Side-chain substitutions in a minibinder against a bacterial HD domain protein

The target is a bacterial HD domain-containing protein. The site is made mostly of loops, with a contribution from neighbouring helices, and offers a mixture of nonpolar side chains, charged groups and exposed backbone. Nothing here has been assayed: the structures and all effects on binding are computed predictions.

Target sequence: MTDNGIITPDLIRVIQQGYAINWNGIHGISHFQRVRENGLKLSGLTGANPSVVELFAFFHDSKRINDAGDPGHGSRAAEFVRKLNGSAFFLERDELELLAFACEHHTDGLTEGDITVQTCWDSDRLDLWRASIWPDRDRMCTEAARSEELIRWASSRIRLQSPG

The starting binder, with 75 residues in three helices: NVEDMSLEELLEEVREKKQAFEKYMEEHPGDIEGQSIYLYKFIEAHRNALERAMEEGDDELADKLFDEAYDFLGL

Structure prediction before any mutation:
């Protein structure tokens, strides 16, 4: 996995400090890390901007207030991204707009857009098995993410939890 | 015992666990730990039904289960 250094311990601590639900839950740190890994693999195939893809992994669900339908969490994530740019991390203006857009709309079922935004969304959709939902190739944005082999690879890294 | 349950019974478990989770979130919006218990019970019931549908080759049902969880969990 390529590590470009943009996900720092300080960034993770800032995100964790504001995290409202279970950090070790279904949408928490393990999900962020798998989405990052998915995204870096995909970005090598799609040509997406890996800095945006990595940041999306940690920001997209960072402002959830519950583990079910939370319709505002994408907008709150986009706002959070804009607030922290220039302190916890740095992106150029065009990169920041891609990141904020990807976060804001990541649950809208969209498939069209900039290749970096598409790669962000696919990196998240490849982690659906965490919720017992097998990723649907017809809902993927990029040809790379429609690969059965890639879907199986992404899903194999998930450890399912029991309630009690 | 899941192995002894019919597909219809497994689907009823999904509906019951979804309703219980919805009710708990409505009644206890600040209890994240408690909500998590109900979340994972729903996920377990959904997985059991989905696996059975796939074992029986019922692709239409598997797609419906996918859509239900996808929409319900805001994914």
């Amino acid at each position: 996995m390529t590590d470009n250094g943009i996900i720092t311990p300080d960034l993770i601590r800032v995100i964790q400090q504001g995290y409202a639900i279970n950090w070790n839950g279904i949408h928490g740190i393990s999900h962020f890390q798998r989405v990052r890994e998915n995204g870096l693999k995909l970005s090598g195939l799609t040509g997406a901007n890996p800095s945006v893809v990595e940041l999306f992994a940690f920001f997209h669900d960072s402002k959830r207030i519950n583990d079910a339908g939370d319709p505002g969490h994408g907008s709150r994530a986009a706002e959070f991204v804009r607030k922290l740019n220039g302190s916890a991390f740095f992106l150029e203006r065009d990169e920041l707009e891609l990141l904020a857009f990807a976060c804001e709309h990541h649950t809208d079922g969209l498939t069209e857009g900039d290749i970096t935004v598409q790669t962000c969304w696919d990196s998240d959709r490849l982690d659906l098995w965490r919720a017992s939902i097998w990723p649907d190739r017809d809902r993927m944005c990029t040809e790379a993410a429609r690969s059965e082999e890639l879907i199986r690879w992404a899903s194999s890294r998930i450890r399912l939890q029991s309630p009690g | 015992n899941v192995e002894d349950m019919s597909l219809e019974e497994l689907l009823e478990e999904v509906r019951e666990k979804k309703q219980a989770f919805e009710k708990y979130m409505e009644e206890h919006p600040g209890d994240i730990e408690g909500q998590s218990i109900y979340l994972y019970k729903f996920i377990e019931a959904h997985r059991n039904a989905l696996e059975r549908a796939m074992e029986e080759g019922d692709d239409e049902l598997a797609d419906k289960l996918f859509d239900e969880a996808y929409d319900f969990l805001g994914l």

Binder helix 1 rests against target A68. Helix 2 runs past target I21, I26, A131 and P163. Helix 3 and the tail cover target L128, I133 and R139, and hydrogen-bond to target R64 and G69. Each mutant is made from, and compared with, the best design so far, which I call the template.

We begin with Y40I in helix 2. The tyrosine hydrogen-bonds to target Q161 and the backbone of I26, and lies against P163. The mutant is predicted to bind about as well as the template, which stays. Isoleucine gives up the hydrogen bonds but touches target Q161, S162 and P163, so nonpolar contact may be enough here.

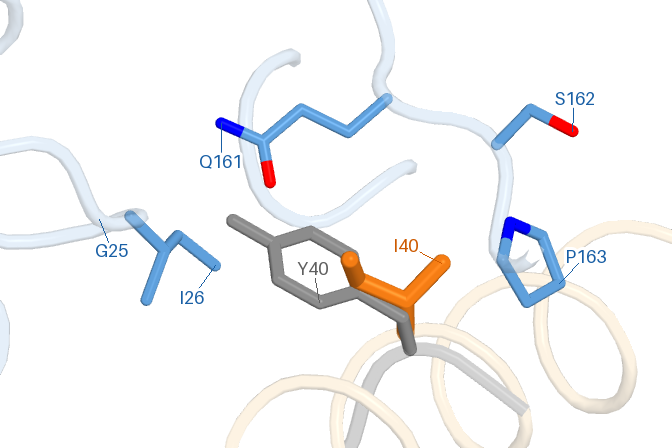
Y40I beside target I26, Q161 and P163, with the old side chain gray, the new one orange and target residues blue. Only one of the repeated predictions is pictured each time, with dashes for its possible hydrogen bonds; the text goes by what most predictions agree on, which may be fewer bonds.

One turn along, I43F replaces an isoleucine that sits on target A131. Predicted binding is weaker. The ring reaches target I26 as well as A131, but binder L39 and Y40 both lose their hold on I26. The extra bulk seems to displace its neighbours.

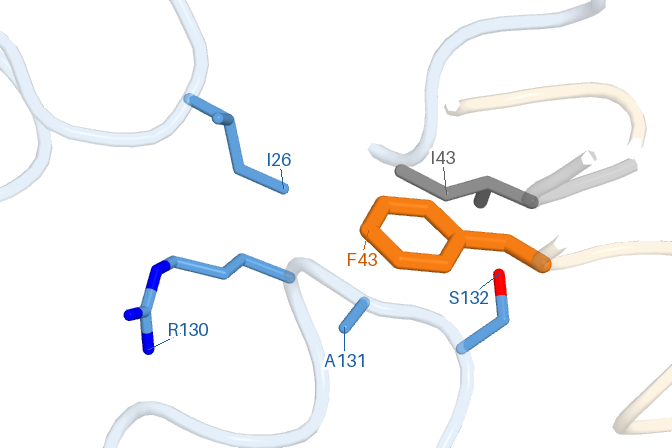
I43F with target I26, A131 and S132.

F21I/L39S/F66R changes one residue in each helix. F21 touches target A68, L39 touches target I26 and D67, and F66 lies across target I133, D136 and R139. This mutant is predicted to bind worse. The serine hydrogen-bonds to target D67 but leaves I26, the isoleucine finds no stable partner, and the arginine only grazes target I133. Lost nonpolar coverage is a plausible cause, though we cannot assign it to one substitution.

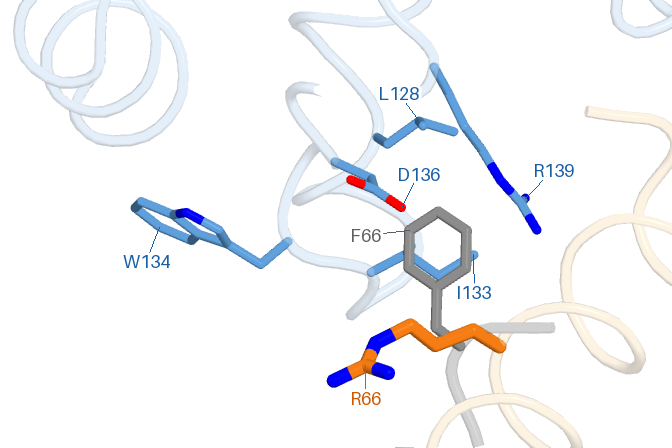
F66R with target I133, D136 and R139.

L73V shortens a leucine at the end of helix 3 that lightly brushes target R64, D67 through G69, and A131. It is predicted to bind more weakly. The binder shifts, leaving the valine loosely near target I26, H27, R130 and A131. Helix 1 picks up target N66, while binder I32 comes off target I21. A β-branched residue may seat this helix end differently.

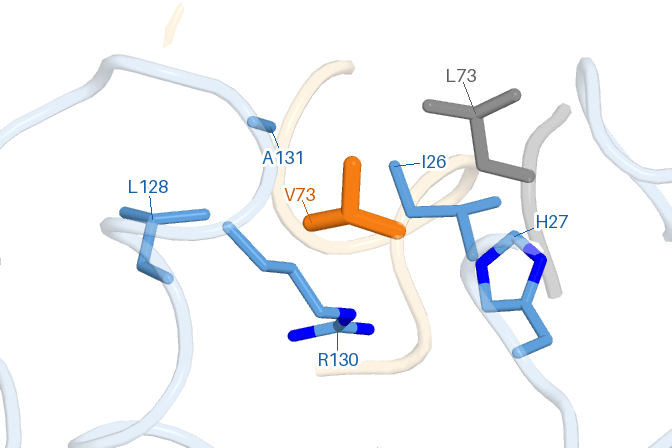
L73V near target I26, H27 and A131, with the old binder laid onto the new pose.

In helix 1, M25W replaces a methionine resting on target A68. The prediction is for worse binding. Tryptophan lies against target N66 instead, binder S36 gains a hydrogen bond to target N22, and binder E44 parts from target P163. Perhaps the large indole tilts the binder.

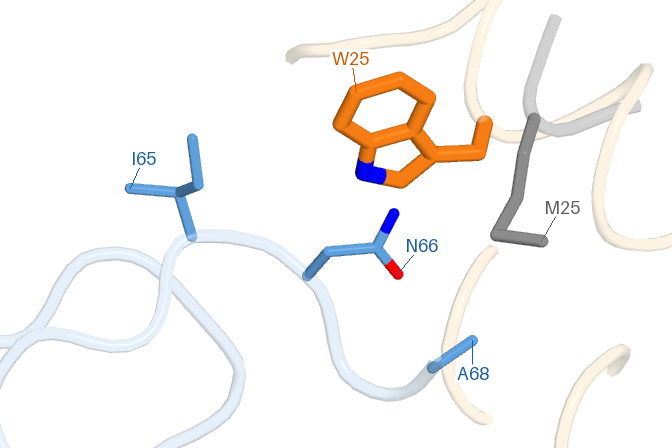
M25W with target N66 and A68.

L39W alters the helix 2 leucine that meets target I26 and D67. The mutant is predicted to bind far worse, and it cannot be placed reliably on the target. There are no new contacts to read, but I suspect the space between these loops is too narrow for an indole.

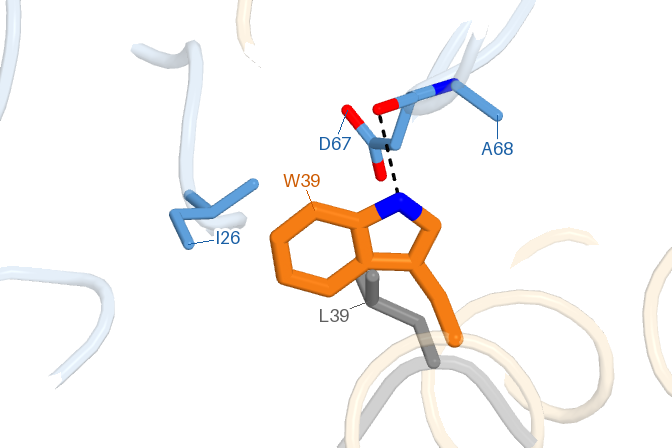
L39W with target I26, D67 and A68.

M25I returns to the methionine on target A68. This one is predicted to bind far more tightly, and it becomes the template. The contacts do not explain the gain: isoleucine only skims target N66 and A68, and helix 2 loses some interactions, including the bond from binder Y40 to target I26. A compact, less flexible side chain may suit this spot better than methionine or tryptophan.

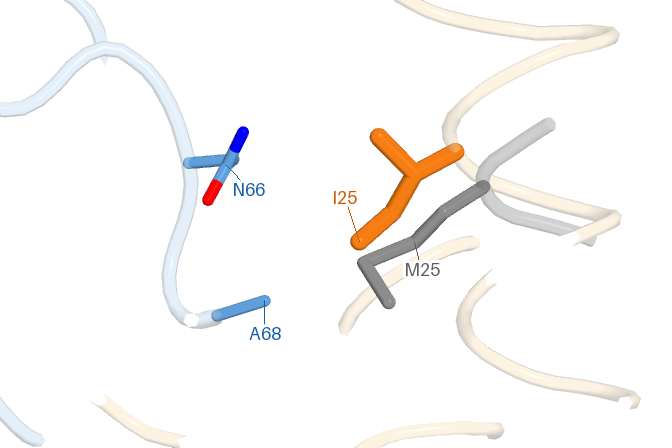
M25I with target N66 and A68.

L75F changes the binder's C-terminal residue, which leans on target L128. It is predicted to bind more weakly than the new template. The ring keeps L128 and adds target R130, A131 and I133, but binder F66 loses a contact it has with L128 in the template. The two phenylalanines may compete for one patch.

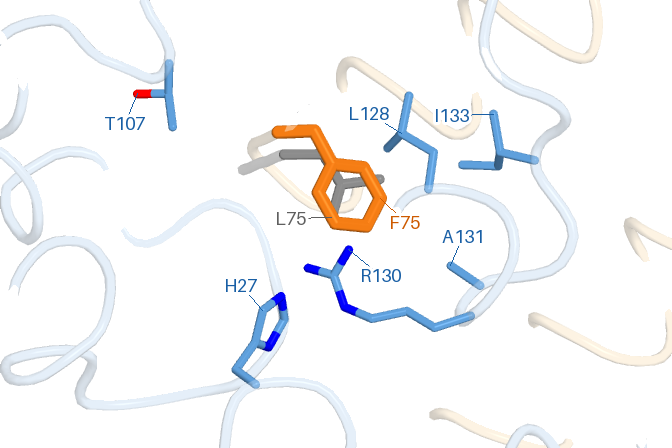
L75F with target L128, R130, A131 and I133.

Y70F/F72M/L73N remodels the end of helix 3. In the template, Y70 touches target L128 and hydrogen-bonds to R125, while the backbones of binder F72 and L73 bond to target G69 and R64, respectively. Predicted binding is much worse, with no dependable placement of the binder. Asparagine is polar and a poor helix former, so it could unsettle this segment, but the other substitutions may contribute too.

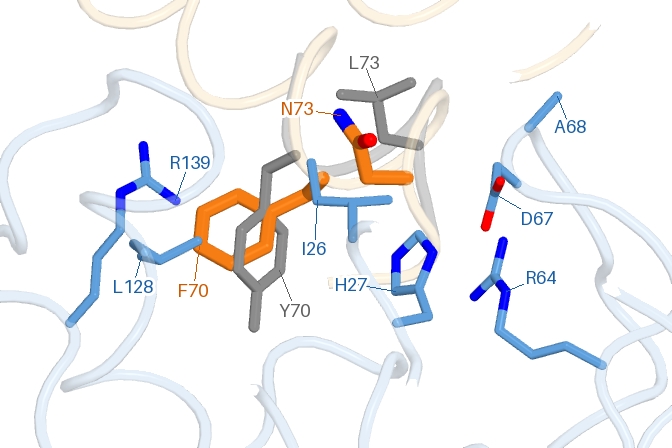
L73N and Y70F with target R64, D67, A68 and L128.

Next is I43L/D63K/Y70V. Binder I43 sits on target A131, binder D63 lies near the like-charged target D136, and binder Y70 engages target R125 and L128. The mutant is predicted to bind better, and all three substitutions enter the template. Leucine keeps the A131 contact, valine scarcely reaches L128, and lysine now faces a like charge in target R139. The contacts show no clear source for the gain, though the bond to R125 is evidently dispensable in this combination.

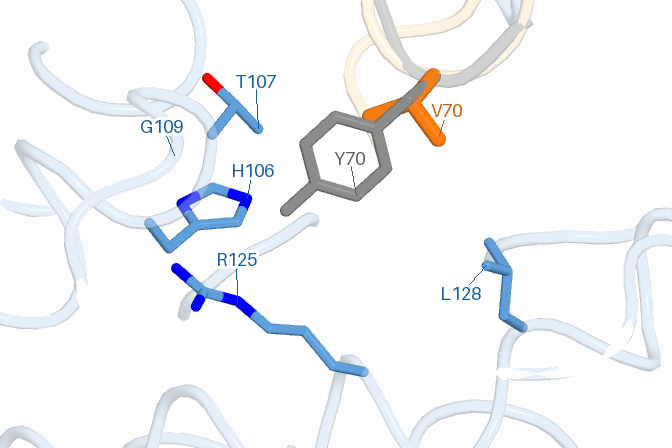
Y70V with target T107, R125 and L128.

F21I/F66L/G74R replaces two rings and a glycine. F21 now covers target D67 and A68, F66 spans target L128, I133, D136 and R139, and the G74 backbone bonds to target R64. The result is predicted to bind far more weakly. Arginine keeps that bond and extends over target G69, D70, P71 and T107, and binder K63 gains a salt bridge to target D136. However, the isoleucine retains only A68 and the leucine only I133. The new contacts may fail to repay the loss of the rings, or the tail may need glycine's flexibility.

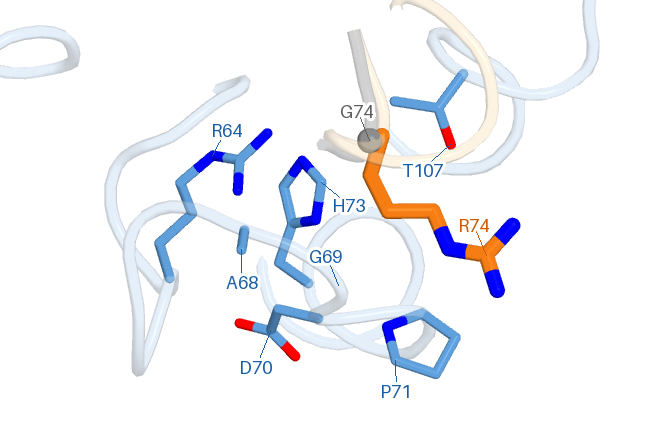
G74R with target R64, G69, D70, P71 and T107.

Y40K puts a charge in place of the tyrosine, which in this template simply lies on target P163. Binding is predicted to be worse. Lysine makes no lasting contact with the target. Since isoleucine is tolerated here in the starting design, the proline probably favors a nonpolar partner over a flexible, charged one.

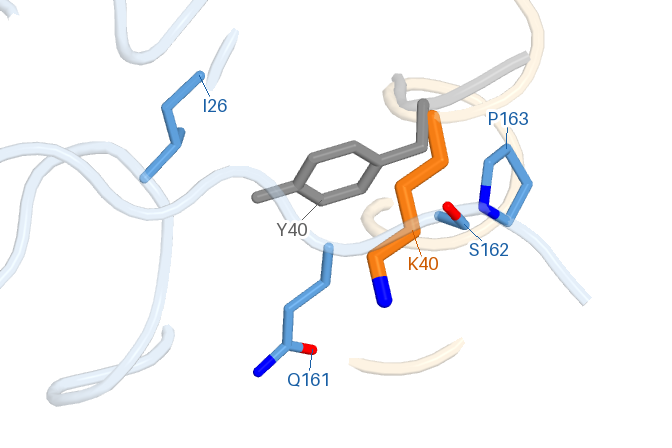
Y40K with target Q161, S162 and P163.

F21P replaces the helix 1 ring over target D67 and A68. This mutant is predicted to bind much more weakly. Proline has no steady hold on the target, and although binder A69 gains target I133, binder L39 and H46 lose target I26 and I133, respectively. Proline lacks the amide hydrogen a helix needs, so distortion probably compounds the loss of the ring.

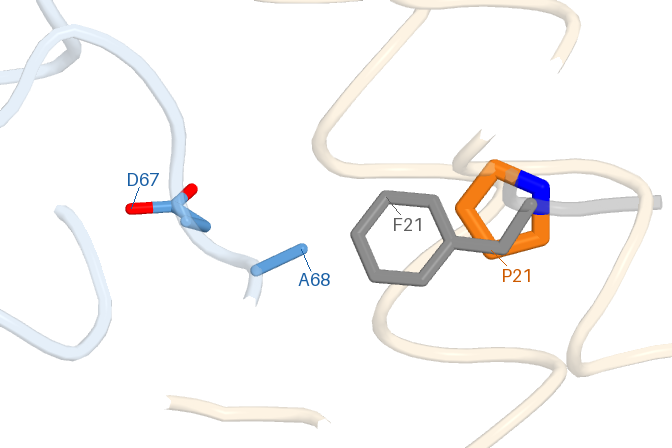
F21P with target D67 and A68.

In I25L/Y40F/L73M, the outgoing isoleucine touches target N66, the tyrosine touches target P163, and the leucine bonds through its backbone to target R64. The prediction is far worse binding. The new leucine still meets N66, and methionine keeps the bond while adding target A131. Phenylalanine, though, loses steady contact, and binder L39 comes off target I26. These losses may matter, but none of the three conservative substitutions can be singled out.

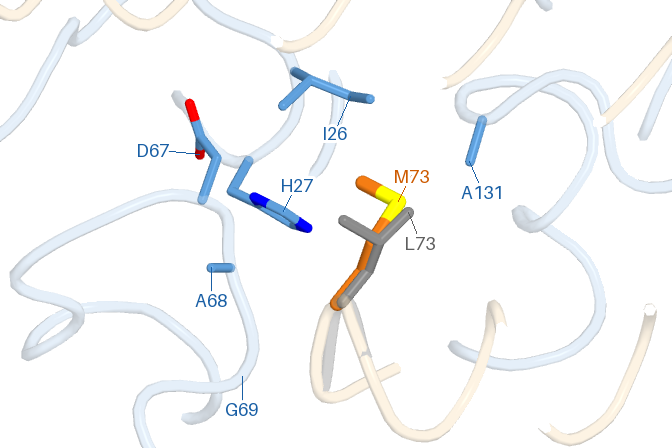
L73M with target I26, D67, G69 and A131.

I32Y/L39R/L73I changes the isoleucine on target I21 and N22, the leucine on target I26 and D67, and the leucine whose backbone bonds to target R64. It is predicted to bind far more weakly, and no trustworthy complex emerges. Arginine might in principle pair with target D67, but it would also put a charge against I26. That could be costly, as could β-branching at binder position 73 or the larger ring at 32.

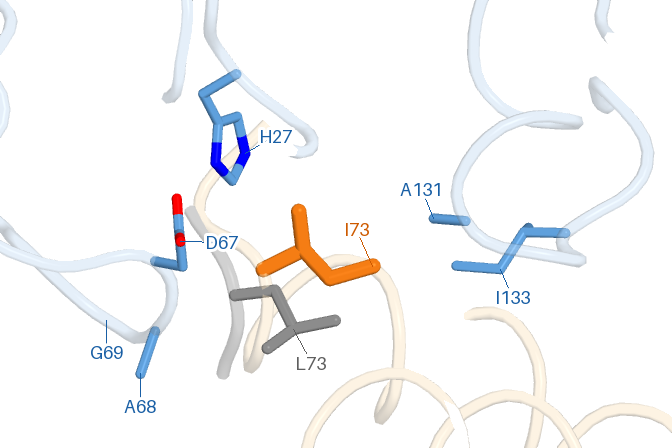
L73I with target H27, D67, G69 and A131.

S36E lengthens a helix 2 serine that has no stable target contact in the template. The mutant is predicted to bind more tightly and takes over as the template. Glutamate reaches target N22, lying against it and forming a hydrogen bond. That added interaction apparently outweighs any repulsion from the nearby target D67.

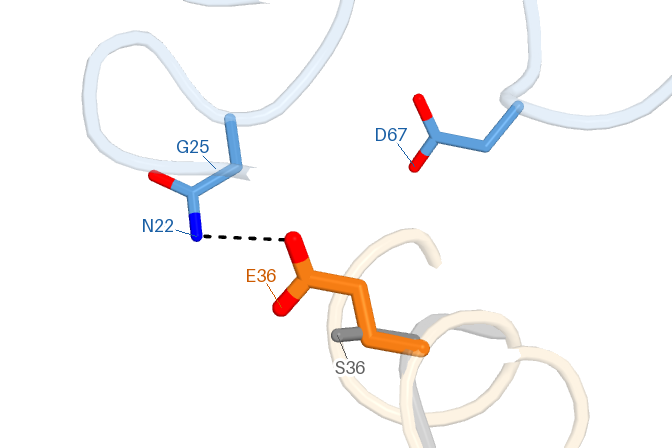
S36E with target N22, G25 and D67.

F72L alters a helix 3 residue whose contact is a main-chain hydrogen bond with target G69. Predicted binding weakens. The bond survives, and binder A69 and L75 gain target I133 and H27, but binder I25, L39 and H46 lose target N66, I26 and I133, respectively. Such scattered changes suggest that the ring helps hold the binder's helices in position.

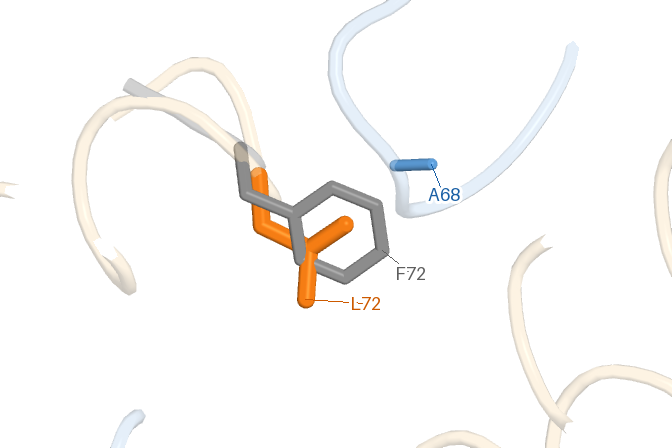
F72L with target A68.

I25F/K63Y/A69F introduces three aromatics. Beforehand, I25 touches target N66, K63 has no steady target partner, and A69 just reaches target I133. The mutant is predicted to bind much worse. Each ring finds a surface: F25 on target N66, Y63 on target R139, and F69 on target A131 and I133. Yet binder L39 loses target I26 and binder H46 loses target I133, so the combined bulk may prop helix 2 away from the site.

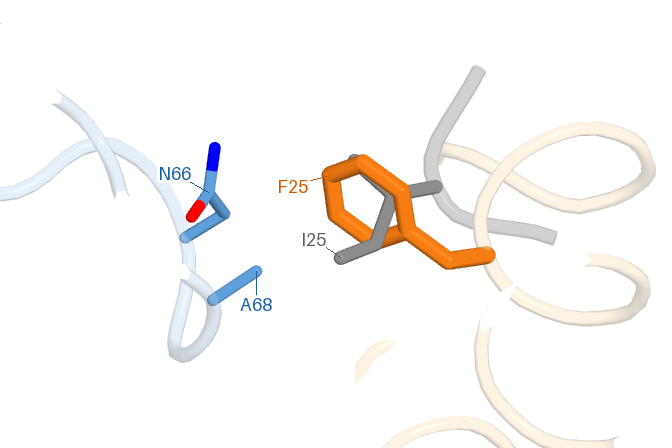
I25F with target N66 and A68.

The best design overall carries M25I/S36E/I43L/D63K/Y70V. It is predicted to bind far more tightly than the starting binder, with a confidently modelled interface.

Its sequence: NVEDMSLEELLEEVREKKQAFEKYIEEHPGDIEGQEIYLYKFLEAHRNALERAMEEGDDELAKKLFDEAVDFLGL

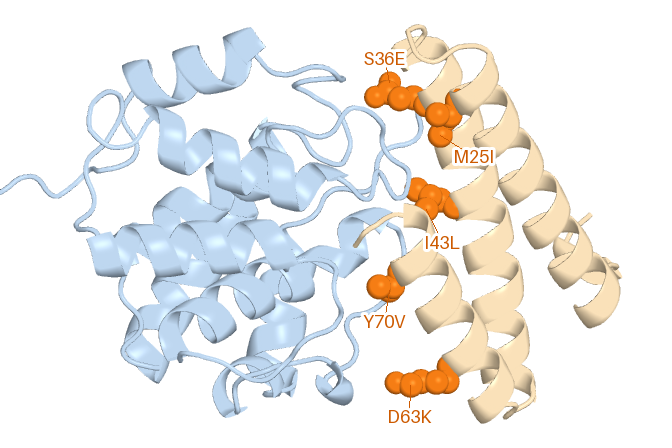
The final complex, with the target pale blue, the binder pale orange and the side chains that differ from the start as orange spheres.

For this target, the predictions favor a few well-placed rings among medium-sized aliphatic side chains. On binder helix 1, that means F21 over target D67 and A68, and isoleucine at 25 beside target N66, the substitution with the largest predicted gain. On helix 2, they favor I32 against target I21 and N22, a glutamate at 36 that can hydrogen-bond to target N22, and L39 between target I26 and D67. Binder position 40 accepts tyrosine or isoleucine against target P163, and position 43 suits an aliphatic residue on target A131, although leucine there, like K63 and V70, is supported only as part of a group.

On helix 3 and the tail, the favored arrangement spreads F66 over target L128 and I133 and retains F72, L73, G74 and L75. This stretch presents its backbone to target G69 and R64 and ends on target L128, and its side chains appear to matter even where the main chain makes the contact.

The predictions argue against larger aromatics at binder positions 25, 39, 43 and 75, proline at 21, lysine at 40, leucine at 72 and valine at 73. Extra contact is a poor guide by itself, since several mutants with weaker predicted binding gain surface locally while binder L39 slips off target I26. What the predictions favor is a side chain that fits its own spot and leaves the rest of the interface seated.